# Mutations in a minibinder designed against a minor tail protein

The target is a minor tail protein from a marine sediment metagenome, and the sequence used may be one domain of it. The site centers on a β-strand near its C-terminus, together with neighboring loops and the N-terminal segment. The binder is a 91-residue minibinder. Nothing here is measured in a laboratory: structures and outcomes alike are computed predictions.

Target sequence: MAKGDLTVFEEFALDIGSKLHQLDTDTHKLALIQTAAETGAVVATNASPTWGDFSAAEVASGNGYATGGETVASTALTEAAGVAKFDGADVTWSQNASGFTNARSAILYSSTATSSNAICYVDLGSSNVSLQDGDITVAWNASGILTITVS

Starting binder sequence: GNGLKITLFAFIKLNIVIEDDDGKKEKIEIESTDDDDDDDEVEYVMSLKTFKKLKKKFPNRVKILKDGKKYAIVELETNKGNIYTALIKKT

Folding the sequences together gives this model.
């Protein structure tokens, strides 16, 4: 199992057809939670994934982590040859000696969607990730955060 | 294939603060990898250059678990006692 795996919630396919996401103009946030990928609500088959499904498990706020996560800067949606690419800037939390100690997943969601609909989760690995130990960066793939391919 | 194919992966980069006995600190970069098929299922990679610096400057913070011809596996210990295991590719 690879650390950094990005899994799109199955409901996202319905949400984009239902105008719940506007990927080119929504504000997107990446938040960190204590729940491991592939456990509890952090599964592709979550029937109604919104930030509210995960926020009780959010890592401790303050000391370098803002409640609700960081805005993903410079998000863009482009298309070429039947492939839509959703992209954005990498997200970094800076080391803090009093910061959270127990991140296991990241949730990407639209904070401007009416229900704060979630898009995907990122597996931070099999062990707790601690902001006390160092800077934490989620660096997106060169091909984008995700792609939508017509085939 | 048909429909949506969306599986991509991100990289998790950590810049781990390491402190020597004199209180001097540096950040040591490790990064997630999809090469964790080896027997130890190590989730992080450290560059050989970074490993050499770590071992030279912070010998008390590195423990070599395996030292093979193609790769090594090491433990990096922070001053808070937290352990990060990393693979170093030699080739």
């Amino acid at each position: 199992m690879a650390k950094g795996d990005l899994t799109v919630f199955e409901e996202f396919a319905l949400d984009i057809g239902s105008k719940l996401h506007q990927l080119d103009t929504d504000t997107h946030k990446l938040a960190l939670i204590q729940t491991a990928a592939e456990t509890g609500a952090v599964v592709a088959t979550n029937a109604s994934p919104t930030w509210g499904d995960f926020s009780a498990a959010e890592v401790a706020s303050g000391n370098g982590y803002a409640t609700g996560g960081e805005t993903v800067a410079s998000t863009a949606l482009t298309e070429a040859a039947g492939v839509a690419k959703f992209d954005g800037a990498d997200v970094t939390w800076s080391q803090n000696a009093s910061g959270f100690t127990n991140a296991r997943s990241a949730i990407l969601y639209s904070s401007t969607a009416t229900s704060s609909n979630a898009i995907c989760y990122v597996d931070l690995g099999s062990s707790n990730v601690s902001l006390q130990d160092g800077d934490i960066t989620v660096a997106w793939n060169a091909s984008g955060i995700l792609t939508i391919t017509v085939s | 294939g048909n429909g949506l194919k969306i599986t991509l992966f991100a990289f998790i980069k950590l810049n781990i603060v390491i402190e020597d006995d004199d209180g001097k600190k540096e950040k040591i970069e490790i990064e997630s990898t999809d090469d964790d098929d080896d027997d130890d299922e190590v989730e992080y990679v450290m560059s050989l250059k970074t490993f050499k610096k770590l071992k030279k400057k912070f010998p008390n913070r590195v423990k070599i678990l395996k030292d093979g011809k193609k790769y090594a596996i090491v433990e990096l210990e922070t001053n808070k006692g937290n352990i990060y295991t990393a693979l170093i590719k030699k080739t």

In the starting model, binder residues 11 to 17 form a strand that pairs with the target's backbone between Asp133 and Ala139. The binder's N-terminal loop lies against both ends of the target chain, while other side chains reach target Lys3, Ser126 and Asp133. Each step mutates the baseline, meaning the best design so far, and is compared with it. All mutations are in the binder.

## The edges of the interface

Step 1. L4F is predicted to be binding-neutral. In the binder's N-terminal loop, Leu4 rests against target Ile148, and the larger phenylalanine reaches Val150 as well. The extra hydrophobic contact brings no evident benefit, and the starting design remains the baseline.

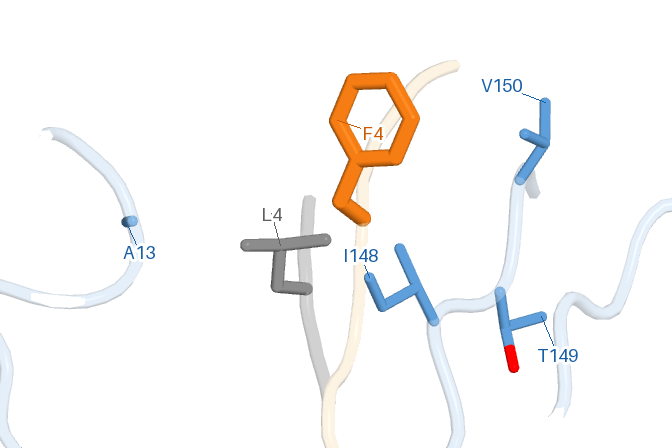
L4F beside target Ile148 and Val150, with the old side chain in gray, the new one in orange and target residues in blue. Throughout, dashed lines are the polar contacts of just the one model drawn; a bond that most other predictions lack is treated as absent in the text.

Step 2. Carrying T78K, the modelled complex appears less stable than the baseline. Thr78, in the binder's fifth strand, hydrogen-bonds to target Asp133. Lysine still touches the aspartate but forms neither that bond nor a salt bridge. Binder Lys80 also loses its contact with target Gln132, and binder Asn82 its packing against Asp133. A long side chain probably disturbs this polar cluster despite its complementary charge. Thr78 stays.

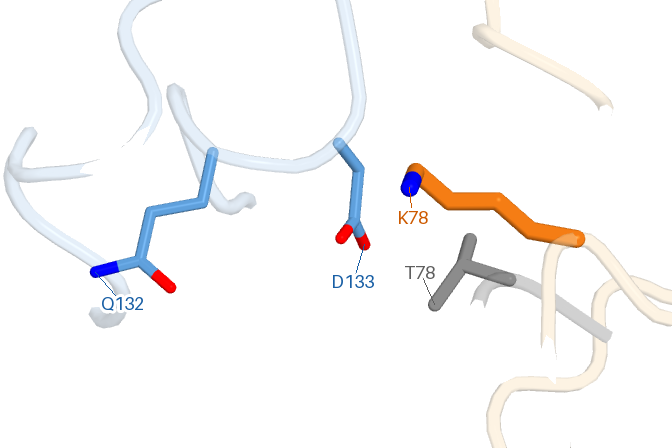
T78K beside target Gln132 and Asp133.

Step 3. Taken together, G3D, N15K and E43D appear to disfavor binding in the model. Binder Asp3 retains backbone bonding to target Ser151, and Lys15 keeps the asparagine's contacts with target Asp135. The clearest change is at loop position 43. Glutamate lies against target Lys3, Gly125 and Ser126 and hydrogen-bonds to both the backbone and side chain of Ser126, whereas aspartate, one methylene shorter, keeps only the side-chain bond. Lost reach is a plausible cause, although the three mutations cannot be separated. None is kept.

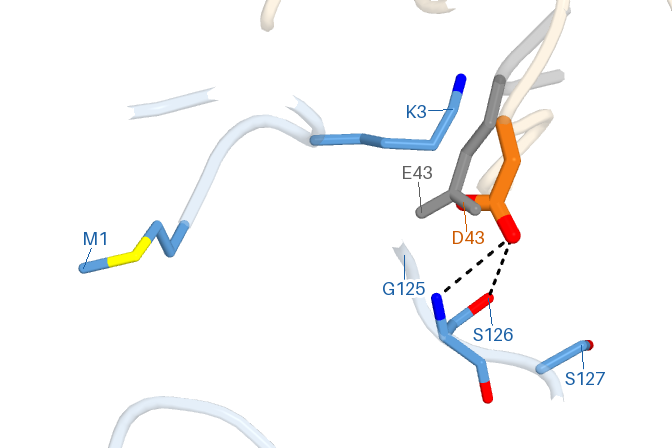
E43D near target Lys3, Gly125 and Ser126.

## The paired strand and its flanking contacts

Step 4. Predicted binding with L14P is far worse than that of the baseline. Leu14 sits in the middle of the binder's paired strand, against target Ile136. With proline there, the model finds no reliable placement for the binder. Proline lacks an amide hydrogen and restricts the backbone, so it probably distorts the strand as well as removing the leucine's hydrophobic contact. Leu14 stays.

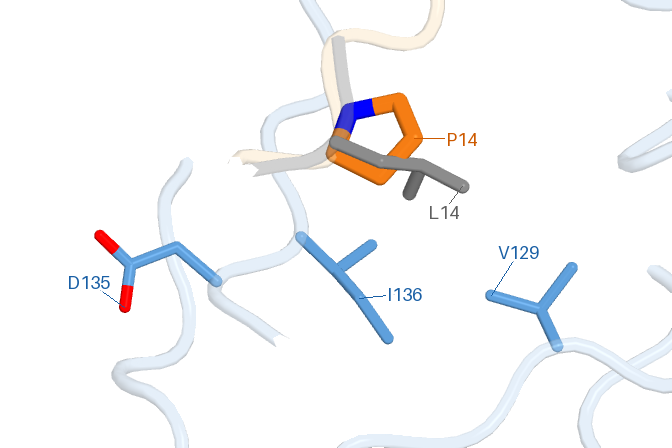
L14P near target Val129, Asp135 and Ile136.

Step 5. In silico, A10I, T33W and Y44W together should lower affinity for the target. Binder Ala10 touches only target Trp140, while isoleucine adds Gly4, Leu6 and Val122 and a backbone bond to Gly4. Binder Trp33, like the threonine before it, only grazes the target. Trp44 still lies against target Lys3 but lacks the tyrosine's hydrogen bond. Further along, binder Ile16 loses contact with target Asp133, and binder Lys27 its packing against Asp135. The added bulk may shift the fit, with new contacts in one place costing others elsewhere. The set is discarded.

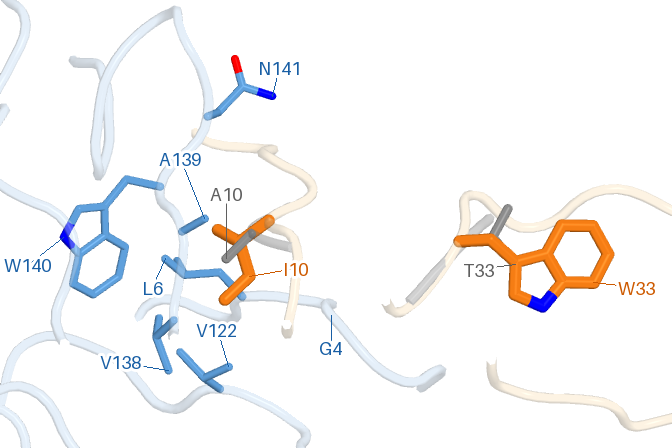
A10I and T33W, with target residues including Gly4, Leu6, Val122 and Trp140.

Step 6. For L8P, K13V and N15K together, the predicted result is a gain in binding. At binder loop position 8, proline trades the leucine's contact with target Leu146 for contacts with Leu6 and Val8, and binder Leu4 leaves target Ile148. Val13 and Lys15 preserve the backbone bonds to target Thr137 and Asp135, respectively. Proline may stiffen the loop, valine favors strand geometry, and lysine puts positive charge near an aspartate, though no salt bridge is seen. This step alone cannot apportion the credit, and N15K also belongs to the losing set of step 3. All three enter the new baseline.

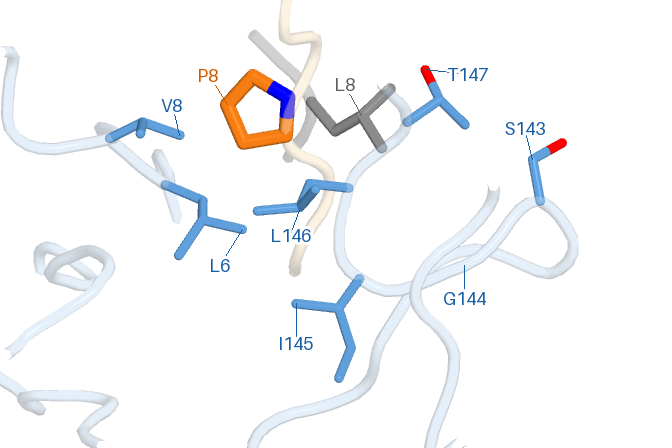
L8P near target Leu6, Val8 and Leu146.

Step 7. Y44N is a predicted gain for binding. In the binder's third strand, asparagine keeps the tyrosine's hydrogen bond to target Lys3 and gives up the ring's packing. The binder's N-terminal loop also rearranges: Pro8 and Ala10 gain backbone bonds to target Leu6 and Gly4, while residues 3 to 5 lose contacts with target Thr149, Val150 and Ser151. A smaller polar side chain may let the target's N-terminal segment settle against the binder. Y44N joins the baseline.

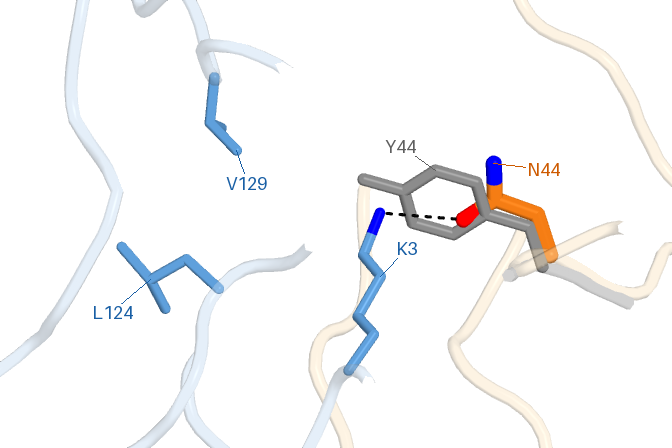
Y44N near target Lys3, Leu124 and Val129.

Step 8. With T7L, the computed complex looks less stable than the baseline. Binder Thr7 only brushes target Leu6, whereas leucine lies against the target loop at Asn141, Ser143 and Gly144. Binder Thr78 also regains a hydrogen bond to target Asp133 that the current baseline lacks. These added contacts do not explain the loss, although the small, polar loop residues may be poor partners for leucine. Thr7 stays.

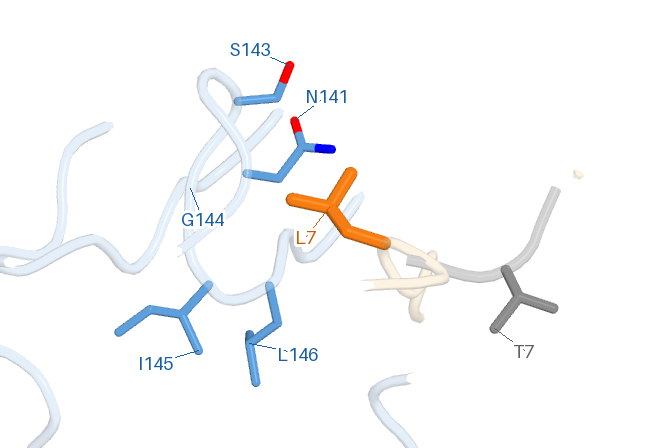
T7L near target Asn141, Ser143 and Gly144, with the old binder superimposed on the new pose.

Step 9. Taken on its own, V13K appears to disfavor binding in the prediction. This return to the starting residue keeps the backbone bond to target Thr137 and adds a contact with Ala139. The contacts do not account for the decline, but β-branched valine may hold the binder strand in its pairing shape better than flexible lysine does. The result suggests that K13V contributes to the gain in step 6, and Val13 is retained.

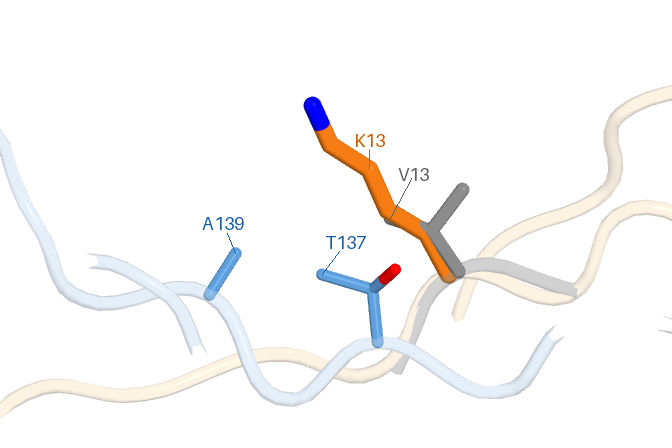
V13K beside target Thr137 and Ala139.

## Around the target's N-terminal segment

Step 10. With P8M, I12G and S32Y, predicted binding falls far below the baseline, and no dependable pose emerges. In the baseline, binder Pro8 makes a backbone bond to target Leu6, Ile12 nestles among target Lys3, Gly4, Leu124 and Val138, and Ser32 touches Lys3. The mutations could loosen the loop, empty a largely hydrophobic niche and crowd the lysine, respectively. This step cannot tell those effects apart, and none of the three is kept.

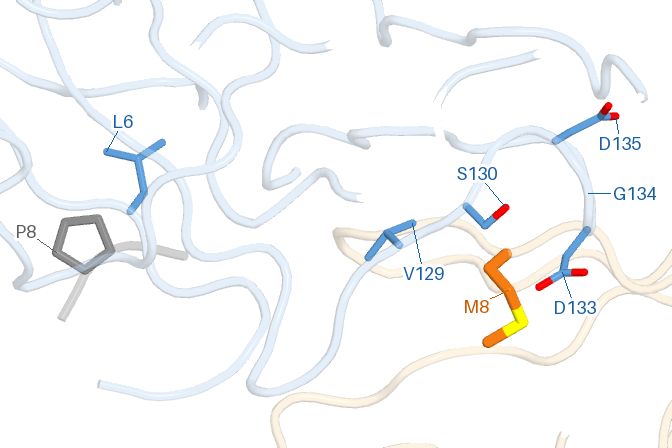
P8M, with the variant superimposed on the earlier pose, and target residues including Leu6, Val129 and Asp133.

Step 11. In silico, E43Y should sharply lower affinity. The binder no longer adopts a credible position on the target. Tyrosine removes a negative charge near target Lys3 and puts a rigid ring where glutamate makes two hydrogen bonds to target Ser126. Together with the shorter aspartate of step 3, this suggests that the position needs both glutamate's carboxylate and its length. Glu43 stays.

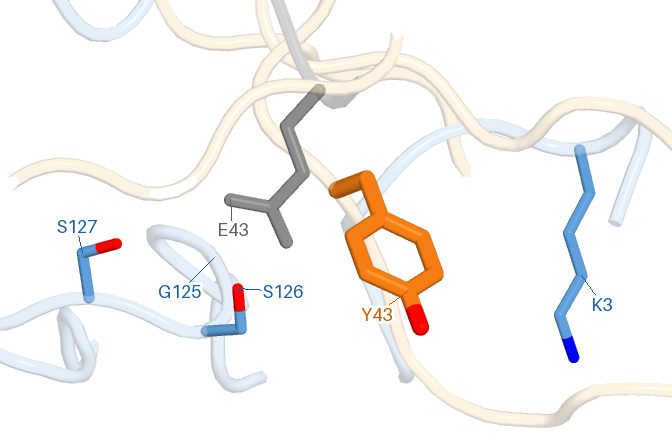
E43Y near target Lys3, Gly125 and Ser126.

Step 12. For S32Y alone, the prediction is a large loss of binding, again without a trustworthy pose. Ser32, in the binder's second strand, sits against target Lys3, where there is probably too little room for an aromatic ring. This mutation is enough to produce a loss like that in step 10, so that step says little about P8M or I12G individually. Ser32 stays.

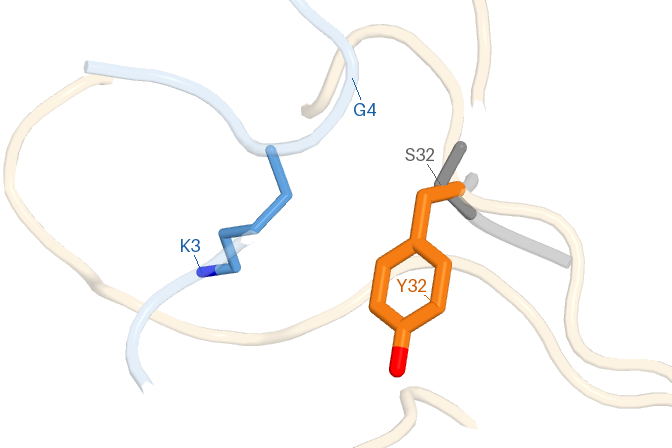
S32Y beside target Lys3 and Gly4.

## The binder's outer strands and the central pairing

Step 13. G81N is computed to be binding-neutral. Neither glycine nor asparagine at this position in the binder's sixth strand makes a persistent contact with the target, which probably explains the tolerance. The baseline is unchanged.

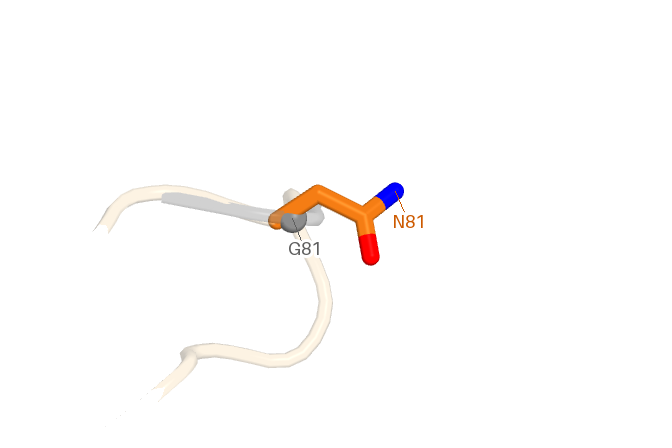
G81N, with no target residue close enough to be drawn.

Step 14. Carrying F11M, E43L and K80E, the modelled complex appears far less stable than the baseline. Binder Met11 keeps the backbone bond to target Ala139, and Glu80 rests against target Gln132, which the lysine only skims. Leu43, however, holds none of the glutamate's contacts with target Lys3, Gly125 and Ser126. Binder Pro8 also loses its bond to target Leu6, while binder Gly3 and Lys5 return to the target's C-terminus. E43L is the likeliest cause given step 11, though it is not tested alone. The set is discarded.

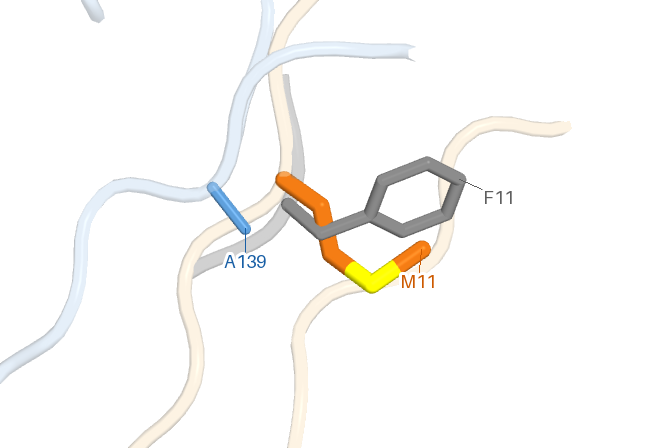
F11M beside target Ala139.

Step 15. By itself, K80S appears binding-neutral in the model. Lys80, in a binder loop, makes only glancing contact with target Ala97 and Gln132. Serine hydrogen-bonds to target Asp133, and binder Thr78 does so again too. The aspartate already has binder Asn82 and Tyr84 as partners, so further donors may add little. Lys80 stays.

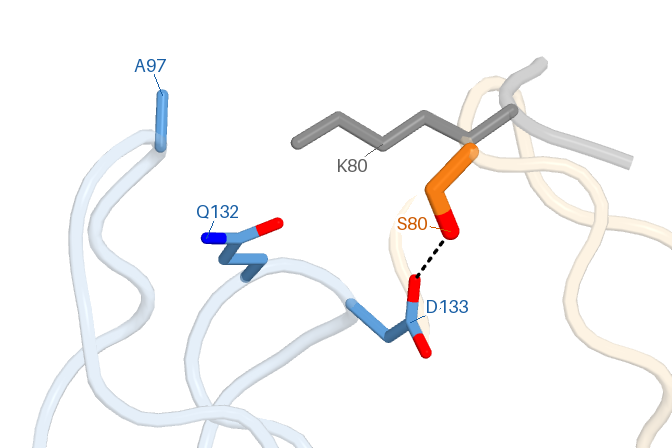
K80S near target Ala97, Gln132 and Asp133.

Step 16. Binding with F9D, K27L and N82Q is expected to be worse than that of the baseline. Binder Phe9 touches the target only lightly. Aspartate there gains hydrogen bonds to target Leu6 and Asn141 but sits close to the like charge of Asp5. Binder Leu27 loses the lysine's salt bridge to target Asp135, and Gln82 loses the asparagine's hydrogen bond to target Asp133. The backbone bond from binder Pro8 to target Leu6 also disappears. Each mutation has a plausible cost, so none can be singled out, and all are dropped.

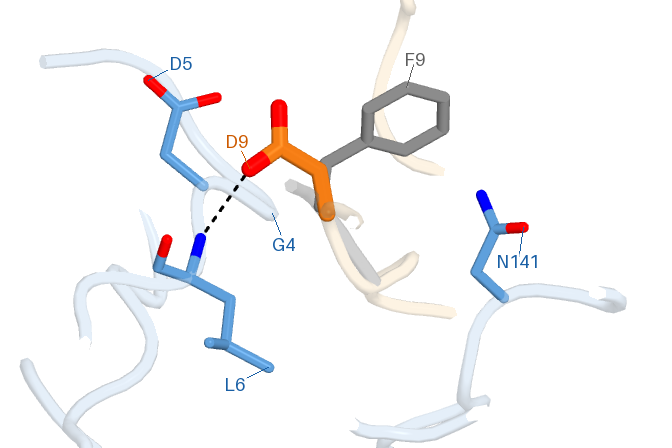
F9D near target Gly4, Asp5, Leu6 and Asn141.

Step 17. In silico, V13H should greatly lower affinity. Histidine preserves the backbone bond to target Thr137, but the more distant bond between binder Pro8 and target Leu6 is lost. These contacts hardly explain so large an effect. Like lysine, histidine lacks valine's β-branching and may support the strand less well. Val13 is retained.

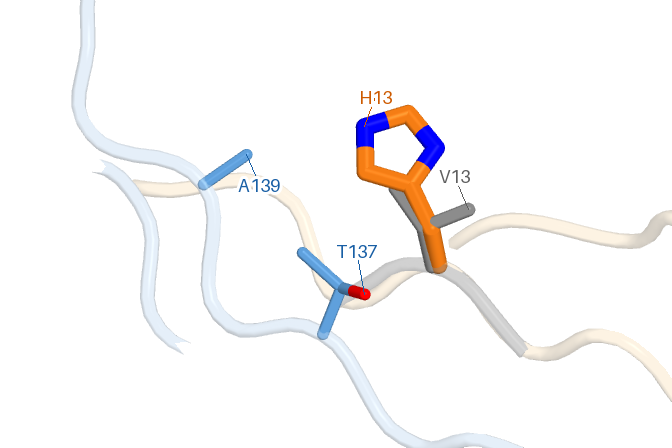
V13H beside target Thr137 and Ala139.

## The resulting complex

The best design overall is the baseline reached in step 7, carrying L8P, K13V, N15K and Y44N. Its predicted binding is far better than that of the starting design, and its interface is modelled with confidence.

Final binder sequence: GNGLKITPFAFIVLKIVIEDDDGKKEKIEIESTDDDDDDDEVENVMSLKTFKKLKKKFPNRVKILKDGKKYAIVELETNKGNIYTALIKKT

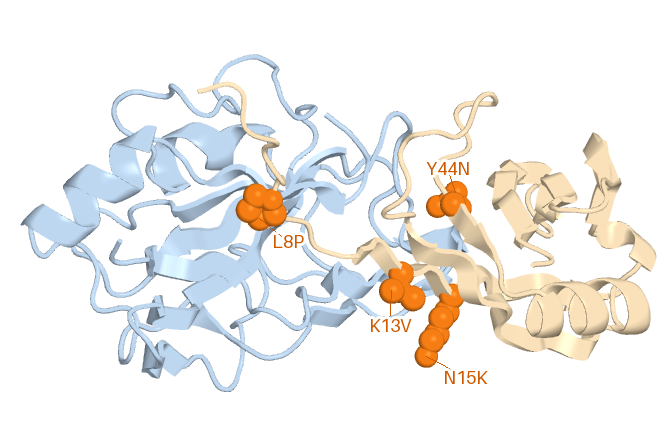
The whole final complex, with the target in pale blue, the binder in pale orange and side chains that differ from the start as orange spheres.

## What the target wants from a binder

The predictions favor a regular binder strand whose residues 11, 13, 15 and 17 pair with the backbone of target Ala139, Thr137, Asp135 and Asp133. Valine suits position 13 better than lysine or histidine, while hydrophobic Ile12 and Leu14 cover target Leu124, Val138 and Ile136. Just before the strand, binder Pro8 and Ala10 bond to the backbone of the target's N-terminal segment.

Near target Lys3 and Ser126, the models prefer glutamate at binder position 43, a small residue at 32 and a compact hydrogen-bonding residue at 44. The best design also meets target Asp135 with a salt bridge from Lys27, and Asp133 with hydrogen bonds from Asn82 and Tyr84, although those positions are not tested singly. Binder positions 4, 80 and 81 tolerate the single substitutions tried.

The predictions argue against proline within the paired strand, aromatic bulk crowding target Lys3, lysine in place of binder Thr78 and any of the tested replacements for Glu43. Extra contacts alone are a poor guide: on this target, preserving the strand pairing and the polar fit beside it appears to matter more.